# Recognizing a sheet edge on RaiA

An exposed β-strand offers a binder backbone hydrogen bonds, but water satisfies those groups too, and one backbone looks much like another. Specific recognition also depends on the surrounding side chains. On the ribosome-associated translation inhibitor RaiA from Fulvivirga, such a strand lies between a sheet face of mixed aromatic and charged residues and a helix rich in lysine and arginine.

Target sequence: MKTDIQTVGFTANQELLDFVDDRLKHLTKLDDQITGVDVYLKTVYNDHDETKVCEIKVFLPGPTLFAEFQSESFRESIMEVVDKLKRQIKKRKDIQQEKR

Starting minibinder, 91 residues: MPFRFILLRVREDDGSTFTVSNAAGESIFSTFVADDEDPGRALEAGLRFNLGLPDRAYPDDPALRAAARAAFERVARLARSMDANERVYVQ

Predicted starting complex, target first:
Amino acid sequence: MKTDIQTVGFTANQELLDFVDDRLKHLTKLDDQITGVDVYLKTVYNDHDETKVCEIKVFLPGPTLFAEFQSESFRESIMEVVDKLKRQIKKRKDIQQEKR
Amino acid sequence: MPFRFILLRVREDDGSTFTVSNAAGESIFSTFVADDEDPGRALEAGLRFNLGLPDRAYPDDPALRAAARAAFERVARLARSMDANERVYVQ
């Protein structure tokens, strides 16, 4: 699986990058048809607050799966996005099994 | 009419899965949006990641840039108002 992690508006330390890589491994365990993942981590200012945005695109046969989340921390945003993607991957597999 | 999309909302227990397709019916992306989230923001983000920002896609064509922005805004507005399990054609 090819992984691309880009950051915008900040510099990620190695601990954060390792956290992303660890969370992404949970996706590949669910479905071996995943060929790649693009991760964007961004800081955004909203009404005097700095928010941490995670956006992830998963490449598979059929529609690309996408999820995003923003919160006060990258760890929370990444966890939420990965959870959303797990849901989408599981649903995709259920649909494939029904179309046999 | 270069920016036509088909939107599909499928209702789930705690949110909805939206699929955005081009006019030929080819899917561009799917995303899950929880009930407490803004589906318009989510679909605009998905369009941006999959098709690019209008300003970057059409640097020398102001009319196409405006049409692309308007289309992304229509998708966002319709996503916020779609009924469960509805299919909407964005013109």
């Amino acid at each position: 699986m090819k992984t691309d992690i880009q950051t915008v508006g900040f510099t990620a330390n190695q601990e954060l990058l390792d956290f992303v890589d660890d969370r992404l491994k949970h996706l590949t365990k669910l479905d071996d048809q995943i060929t790649g993942v693009d991760v964007y981590l961004k800081t955004v200012y909203n009404d005097h607050d700095e928010t941490k945005v995670c956006e992830i695109k998963v490449f598979l046969p059929g529609p690309t799966l996408f999820a995003e989340f923003q919160s006060e921390s990258f760890r929370e945003s990444i966890m939420e996005v990965v959870d959303k993607l797990k849901r989408q991957i599981k649903k995709r597999k259920d649909i494939q099994q029904e179309k046999r | 009419m270069p920016f036509r999309f088909i939107l599909l909302r499928v209702r789930e227990d705690d949110g909805s899965t939206f699929t955005v397709s081009n006019a030929a019916g080819e899917s561009i992306f799917s995303t899950f949006v929880a009930d407490d989230e803004d589906p318009g923001r989510a679909l605009e983000a998905g369009l941006r990641f999959n098709l690019g920002l209008p300003d970057r896609a059409y640097p020398d064509d102001p009319a196409l840039r405006a049409a692309a922005r308007a289309a992304f805004e229509r998708v966002a507005r319709l996503a916020r108002s779609m009924d469960a399990n509805e299919r909407v054609y964005v013109q």

All structures and binding effects described here were computed and, however reasonable they seem, remain predictions.

At the start, the binder's third strand paired with target T64 and F66, its first helix lay across the sheet face, and acidic loop residues met target K84 and R87. Each variant was built on and compared with the working design, the best one up to that point.

## The sheet face and the second helix

F49M, in the binder's first helix, was predicted to strengthen binding. The phenylalanine had rested against target Y40, E55 and F66. Methionine kept those neighbours, and a hydrogen bond formed between its backbone and target K57. A flexible, unbranched side chain may have settled onto this surface more easily than a rigid ring. The change entered the working design.

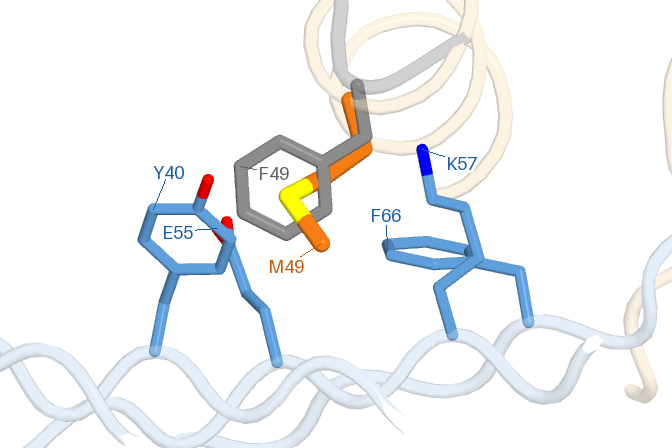
F49M, with the old side chain in gray, the new one in orange, and target Y40, E55, K57 and F66 in blue. Here and below, any dashes link polar atoms that lie close in one sampled model; the description keeps to bonds found in a majority of the models.

A63E, in the binder's second helix, was expected to leave affinity about the same. Neither residue made a lasting contact with the target, so the added charge presumably faced solvent. Binder M49 gained a contact with target D38 without evident benefit, and the alanine was retained.

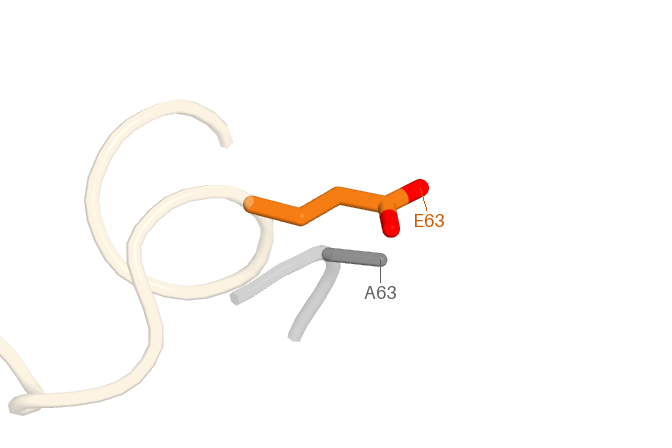
A63E on the binder, with no target residue near enough to show.

## The loops flanking the paired strand

S27P was predicted to stabilize the complex and was carried forward. Like serine, proline lay against target P63 from the loop leading into the binder's third strand. The gains came at other positions: binder I28 formed backbone hydrogen bonds with target T64, and binder N50 also bonded to T64. Proline restricts backbone rotation, and it probably held the start of the strand in a shape suited to pairing.

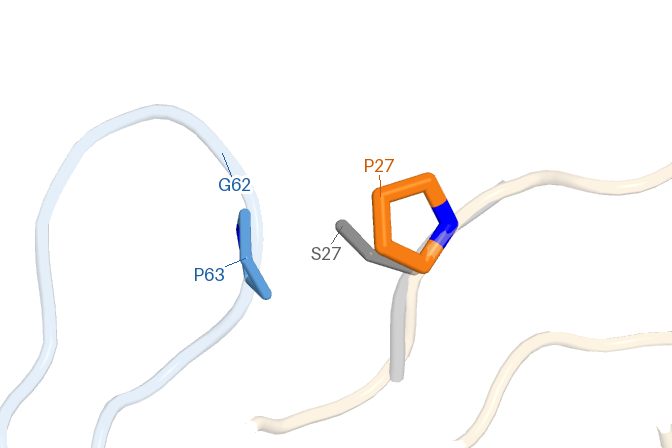
S27P beside target G62 and P63.

E37Q, in the loop after that strand, made little difference to predicted binding. Glutamate had touched target F69 and formed a salt bridge with target K84, while lying near the like charge of target E68. Glutamine kept the F69 contact and hydrogen-bonded to K84. Weaker attraction and relief from repulsion may have cancelled out. The working design kept E37.

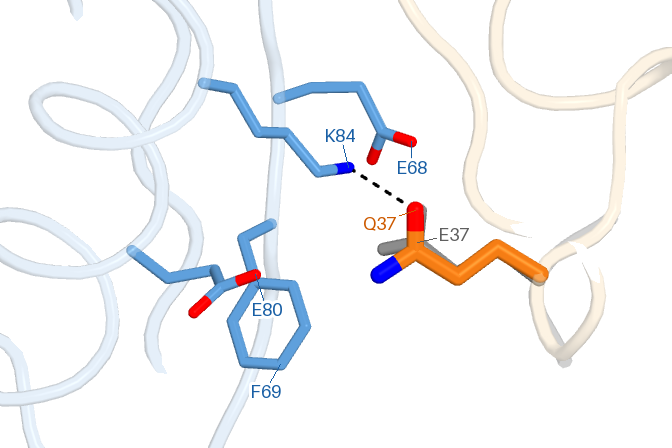
E37Q among target E68, F69, E80 and K84.

## The first helix and the strand edge

A42E+R48Y, both in the binder's first helix, was predicted to impair binding severely and was set aside. Binder A42 had sat against target E68, and glutamate there brought two negative charges together. Tyrosine lost the salt bridge from binder R48 to target E55 and found no stable partner. The bridge from binder E12 to target R87 also disappeared. Charge repulsion was a plausible cause, but this variant did not separate the two changes.

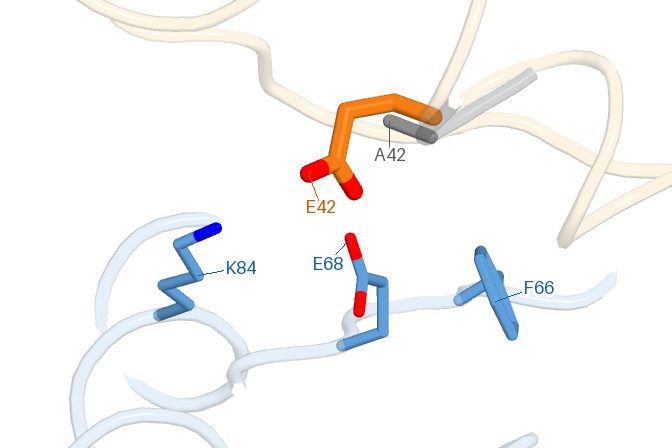
A42E with target F66, E68 and K84.

P27I+I28Y was a far poorer predicted binder and was not kept. Isoleucine still met target P63, but the tyrosine only grazed target T64, and the backbone pairing at binder position 28 was gone. So were the hydrogen bonds from binder N50 to target T64 and from binder M49 to target K57. Losing the proline's restraint, adding a bulky ring, or both could have unsettled this end of the strand.

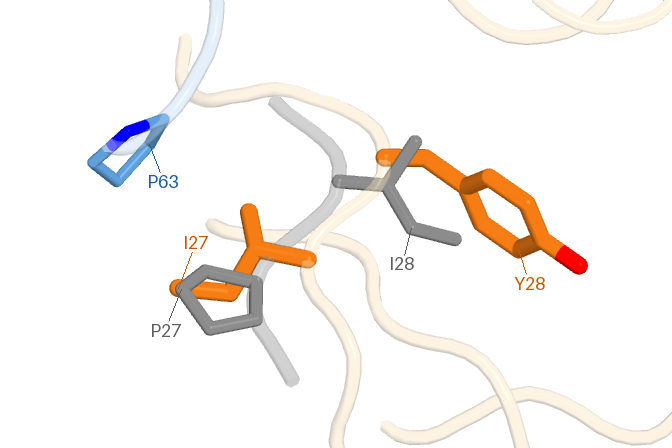
P27I+I28Y near target P63.

S30Y+A45F was predicted to destabilize the complex greatly. Binder S30 had paired through its backbone with target T64 and F66, while A45, in the binder's first helix, fitted against the F66 ring. The variant could not be placed reliably on the target, so its contacts were unknown. Either aromatic group might have been too large for a space that had held a small residue. Neither was adopted.

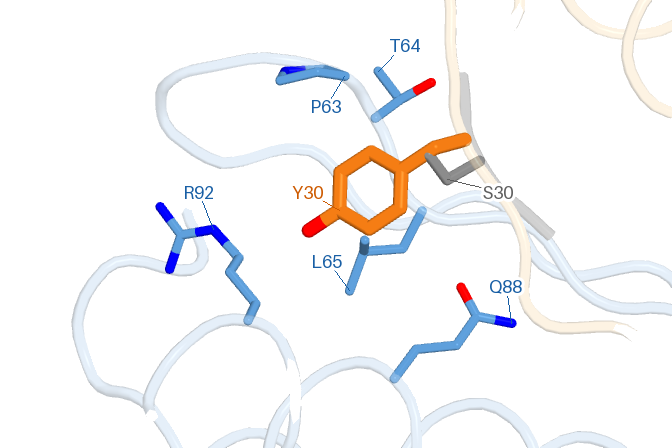
S30Y with target P63, T64, L65, Q88 and R92.

T31R+F32Q, in the paired strand, was expected to reduce affinity sharply and was dropped. Binder T31 had touched target F66 and hydrogen-bonded to its backbone, and binder F32 had lain along target R87 and Q88, whose methylene groups can support a ring. No dependable model of the new complex emerged. A long cation in place of threonine, or the loss of aromatic surface, could each have been responsible.

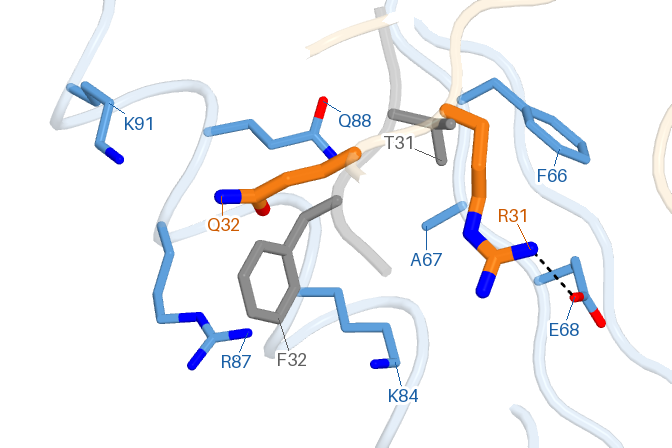
T31R+F32Q with target F66, A67, E68, K84, R87, Q88 and K91.

T31I alone was predicted to weaken binding greatly. Isoleucine shares threonine's β-branching and still contacted target F66, but it had no hydroxyl to bond to that residue's backbone. The salt bridge from binder E12 to target R87 and a hydrogen bond from binder I28 to target T64 were lost as well. The position appeared to need a compact polar group, and threonine stayed.

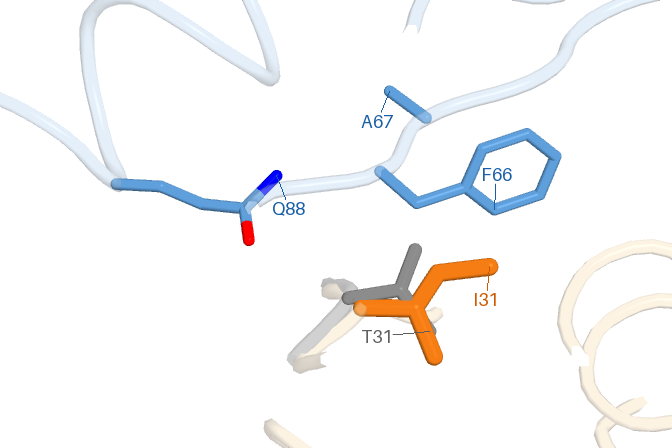
T31I beside target F66, A67 and Q88.

## The charged rim and the aromatic patch

R48K left predicted affinity essentially unchanged and was not taken up. The binder's arginine had bridged to target E55 while lying near the positive charge of target K42, whereas lysine held no persistent contact. The bridge therefore seemed worth little overall. That cast suspicion on A42E in the earlier pair, although tyrosine at binder position 48 could have carried its own cost.

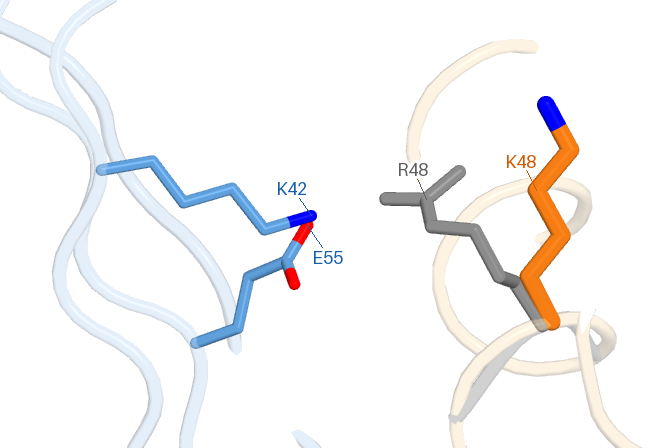
R48K with target K42 and E55.

E37M was predicted to impair binding severely, and glutamate was retained. Binder E37 had engaged target F69 and K84, but with methionine the binding arrangement became uncertain. Since glutamine had been tolerated, the likely requirement was a polar tip able to accept a hydrogen bond from K84, with or without a charge. Methionine has a similar reach, but its sulfur is a weak acceptor.

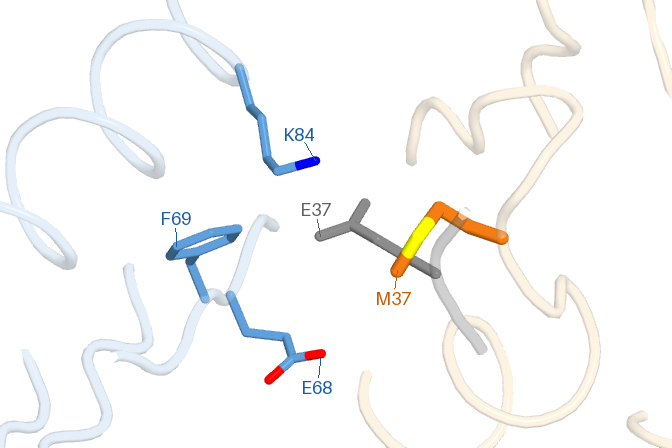
E37M near target E68, F69 and K84.

M49F, which restored the starting residue, was a poorer predicted binder. The ring kept methionine's contacts and spread further, onto target D38, I56 and K57. Elsewhere, binder I28 lost a hydrogen bond to target T64, and binder E37 left target F69. Accommodating the ring may have shifted the binder, so that more local contact did not mean a better overall fit. Methionine remained.

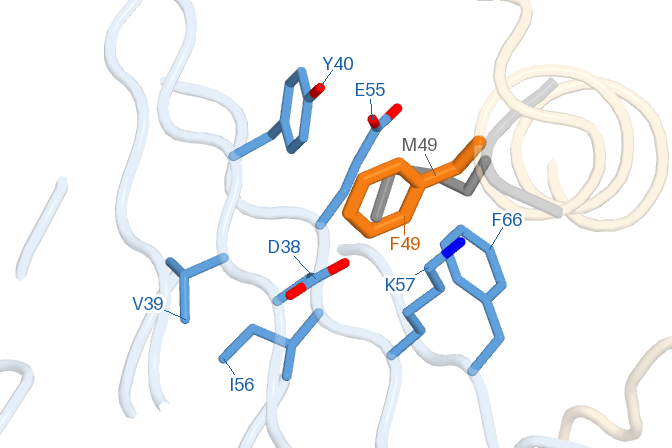
M49F against target D38, V39, Y40, E55, I56, K57 and F66.

## The target helix and the binder's periphery

S30T was expected to enhance affinity and joined the working design. Threonine preserved the backbone pairing with target T64 and F66 and added a hydrogen bond to Q88 on the target helix. The backbone of binder T31 also bonded to Q88, and binder F32 reached target K84, though binder I28 gave up one of its bonds to T64. Threonine favors strand geometry, and it probably presented its hydroxyl to the helix better than serine had.

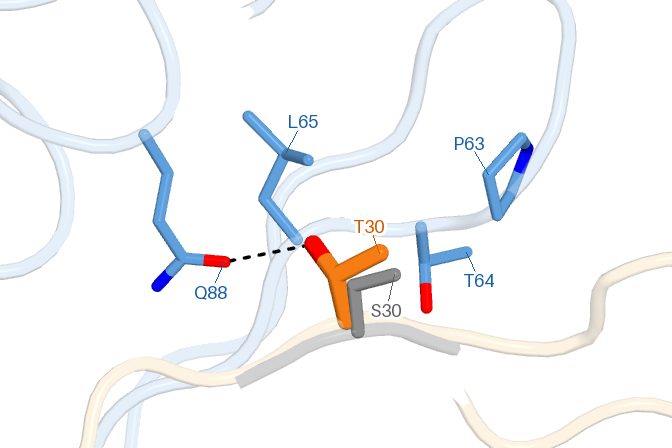
S30T with target P63, T64, L65 and Q88.

V10E+L53D was predicted to improve binding, and both changes were carried forward. In the binder's first strand, V10 had made no sustained contact with the target, while glutamate formed a salt bridge with target K91. Binder loop position 53 had no regular partner before or after. The new bridge was the more visible explanation, but neither change was tested alone.

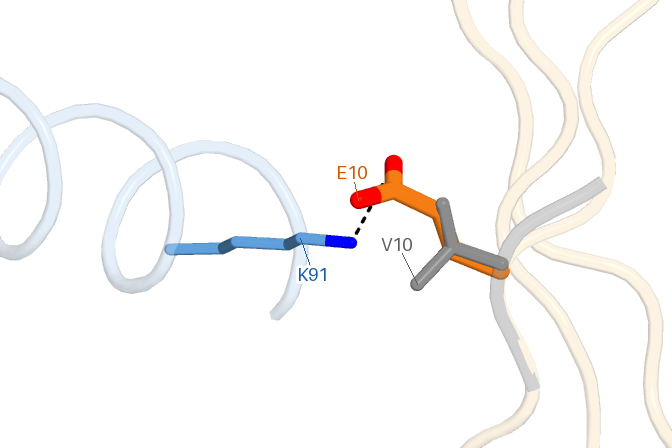
V10E and target K91.

M1Q+V88E was predicted neither to strengthen nor to weaken binding appreciably. These positions, at the binder's amino terminus and in its fourth strand, did not steadily engage the target with either the old or the new residues, which was consistent with the outcome. The working design was left as it stood.

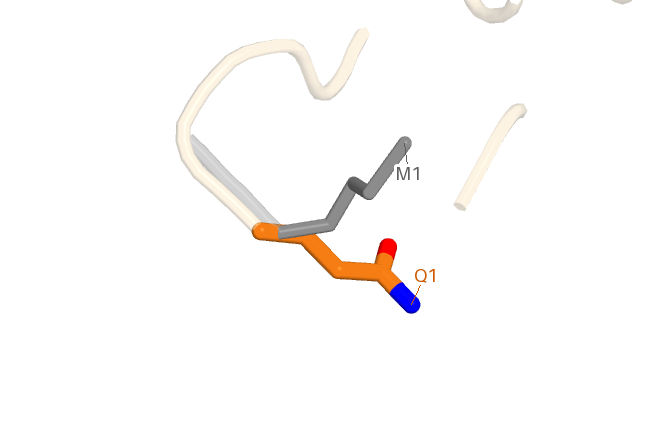
M1Q on the binder, with no target residue within drawing distance.

## Side chains around the sheet aromatics

E37W was predicted to destabilize the complex greatly and was discarded. Glutamate had lain against target F69 and paired with target K84, and the tryptophan variant gave no trustworthy structure to compare. A large indole offers lysine no good hydrogen-bond acceptor, so the result fitted the inference drawn from glutamine and methionine.

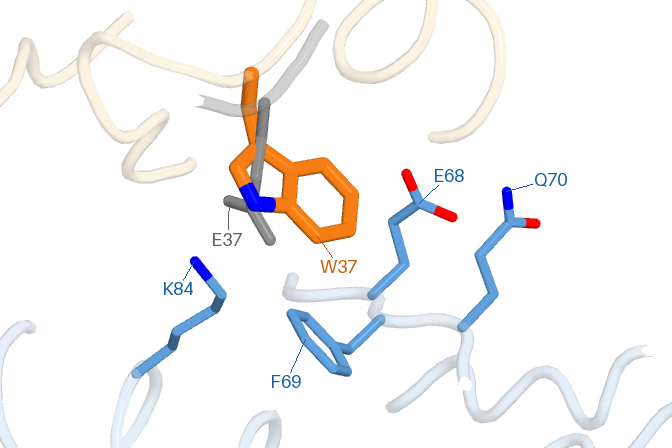
E37W among target E68, F69, Q70 and K84.

M49F, tried on the updated working design, was again expected to reduce affinity and was not kept. Methionine had touched target Y40 and F66. Phenylalanine added target D38, E55, I56 and K57, and both residues made the backbone hydrogen bond to K57. This time nothing was lost elsewhere, so the contacts did not explain the penalty, and the shift suggested earlier could not be the whole reason.

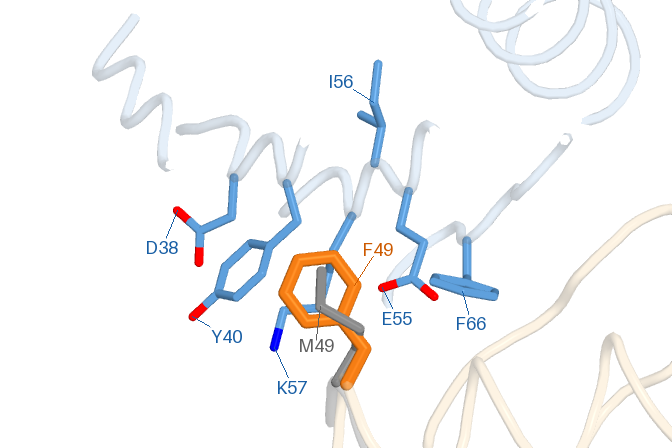
M49F with target D38, Y40, E55, I56, K57 and F66.

## The interface as a whole

The best design of the series carried V10E+S27P+S30T+F49M+L53D. It was a far better predicted binder than the start, and its interface was modelled with confidence.

Its sequence: MPFRFILLREREDDGSTFTVSNAAGEPIFTTFVADDEDPGRALEAGLRMNLGDPDRAYPDDPALRAAARAAFERVARLARSMDANERVYVQ

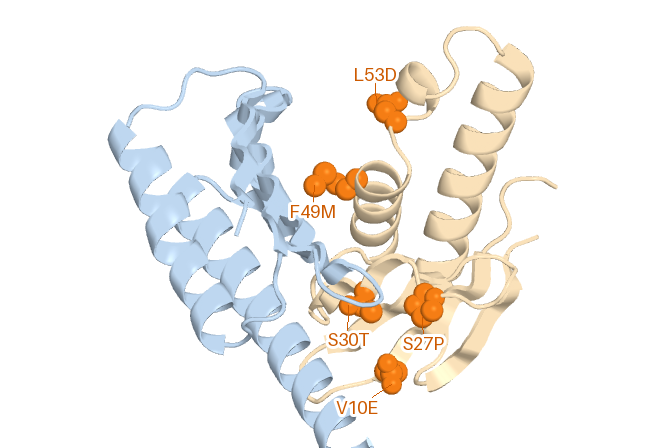
The whole complex, with the target in pale blue, the binder in pale orange, and side chains that differ from the start as orange spheres.

The predictions favored a binder whose residues 28 to 31 ran along target T64 to F66, with proline at position 27 leading into the strand. Threonine suited binder positions 30 and 31, bonding to target Q88 and to the backbone of target F66, respectively. Over target Y40 and F66, flexible methionine was preferred to phenylalanine at binder position 49. Binder position 37 needed a polar partner for target K84, either glutamate or glutamine.

Around this core, the favored design set acidic binder residues E10, E12 and D14 against target R87 and K91, binder R41 against target E68, and the ring of binder F32 along the target helix, although their separate contributions were not isolated. The salt bridge from binder position 48 appeared dispensable.

The predictions argued against hydrophobic replacements at binder positions 31 and 37. Less directly, because the changes came in pairs, they also argued against an acid at binder position 42 beside target E68, large aromatics at binder positions 28, 30 and 45, and removal of the ring at binder position 32.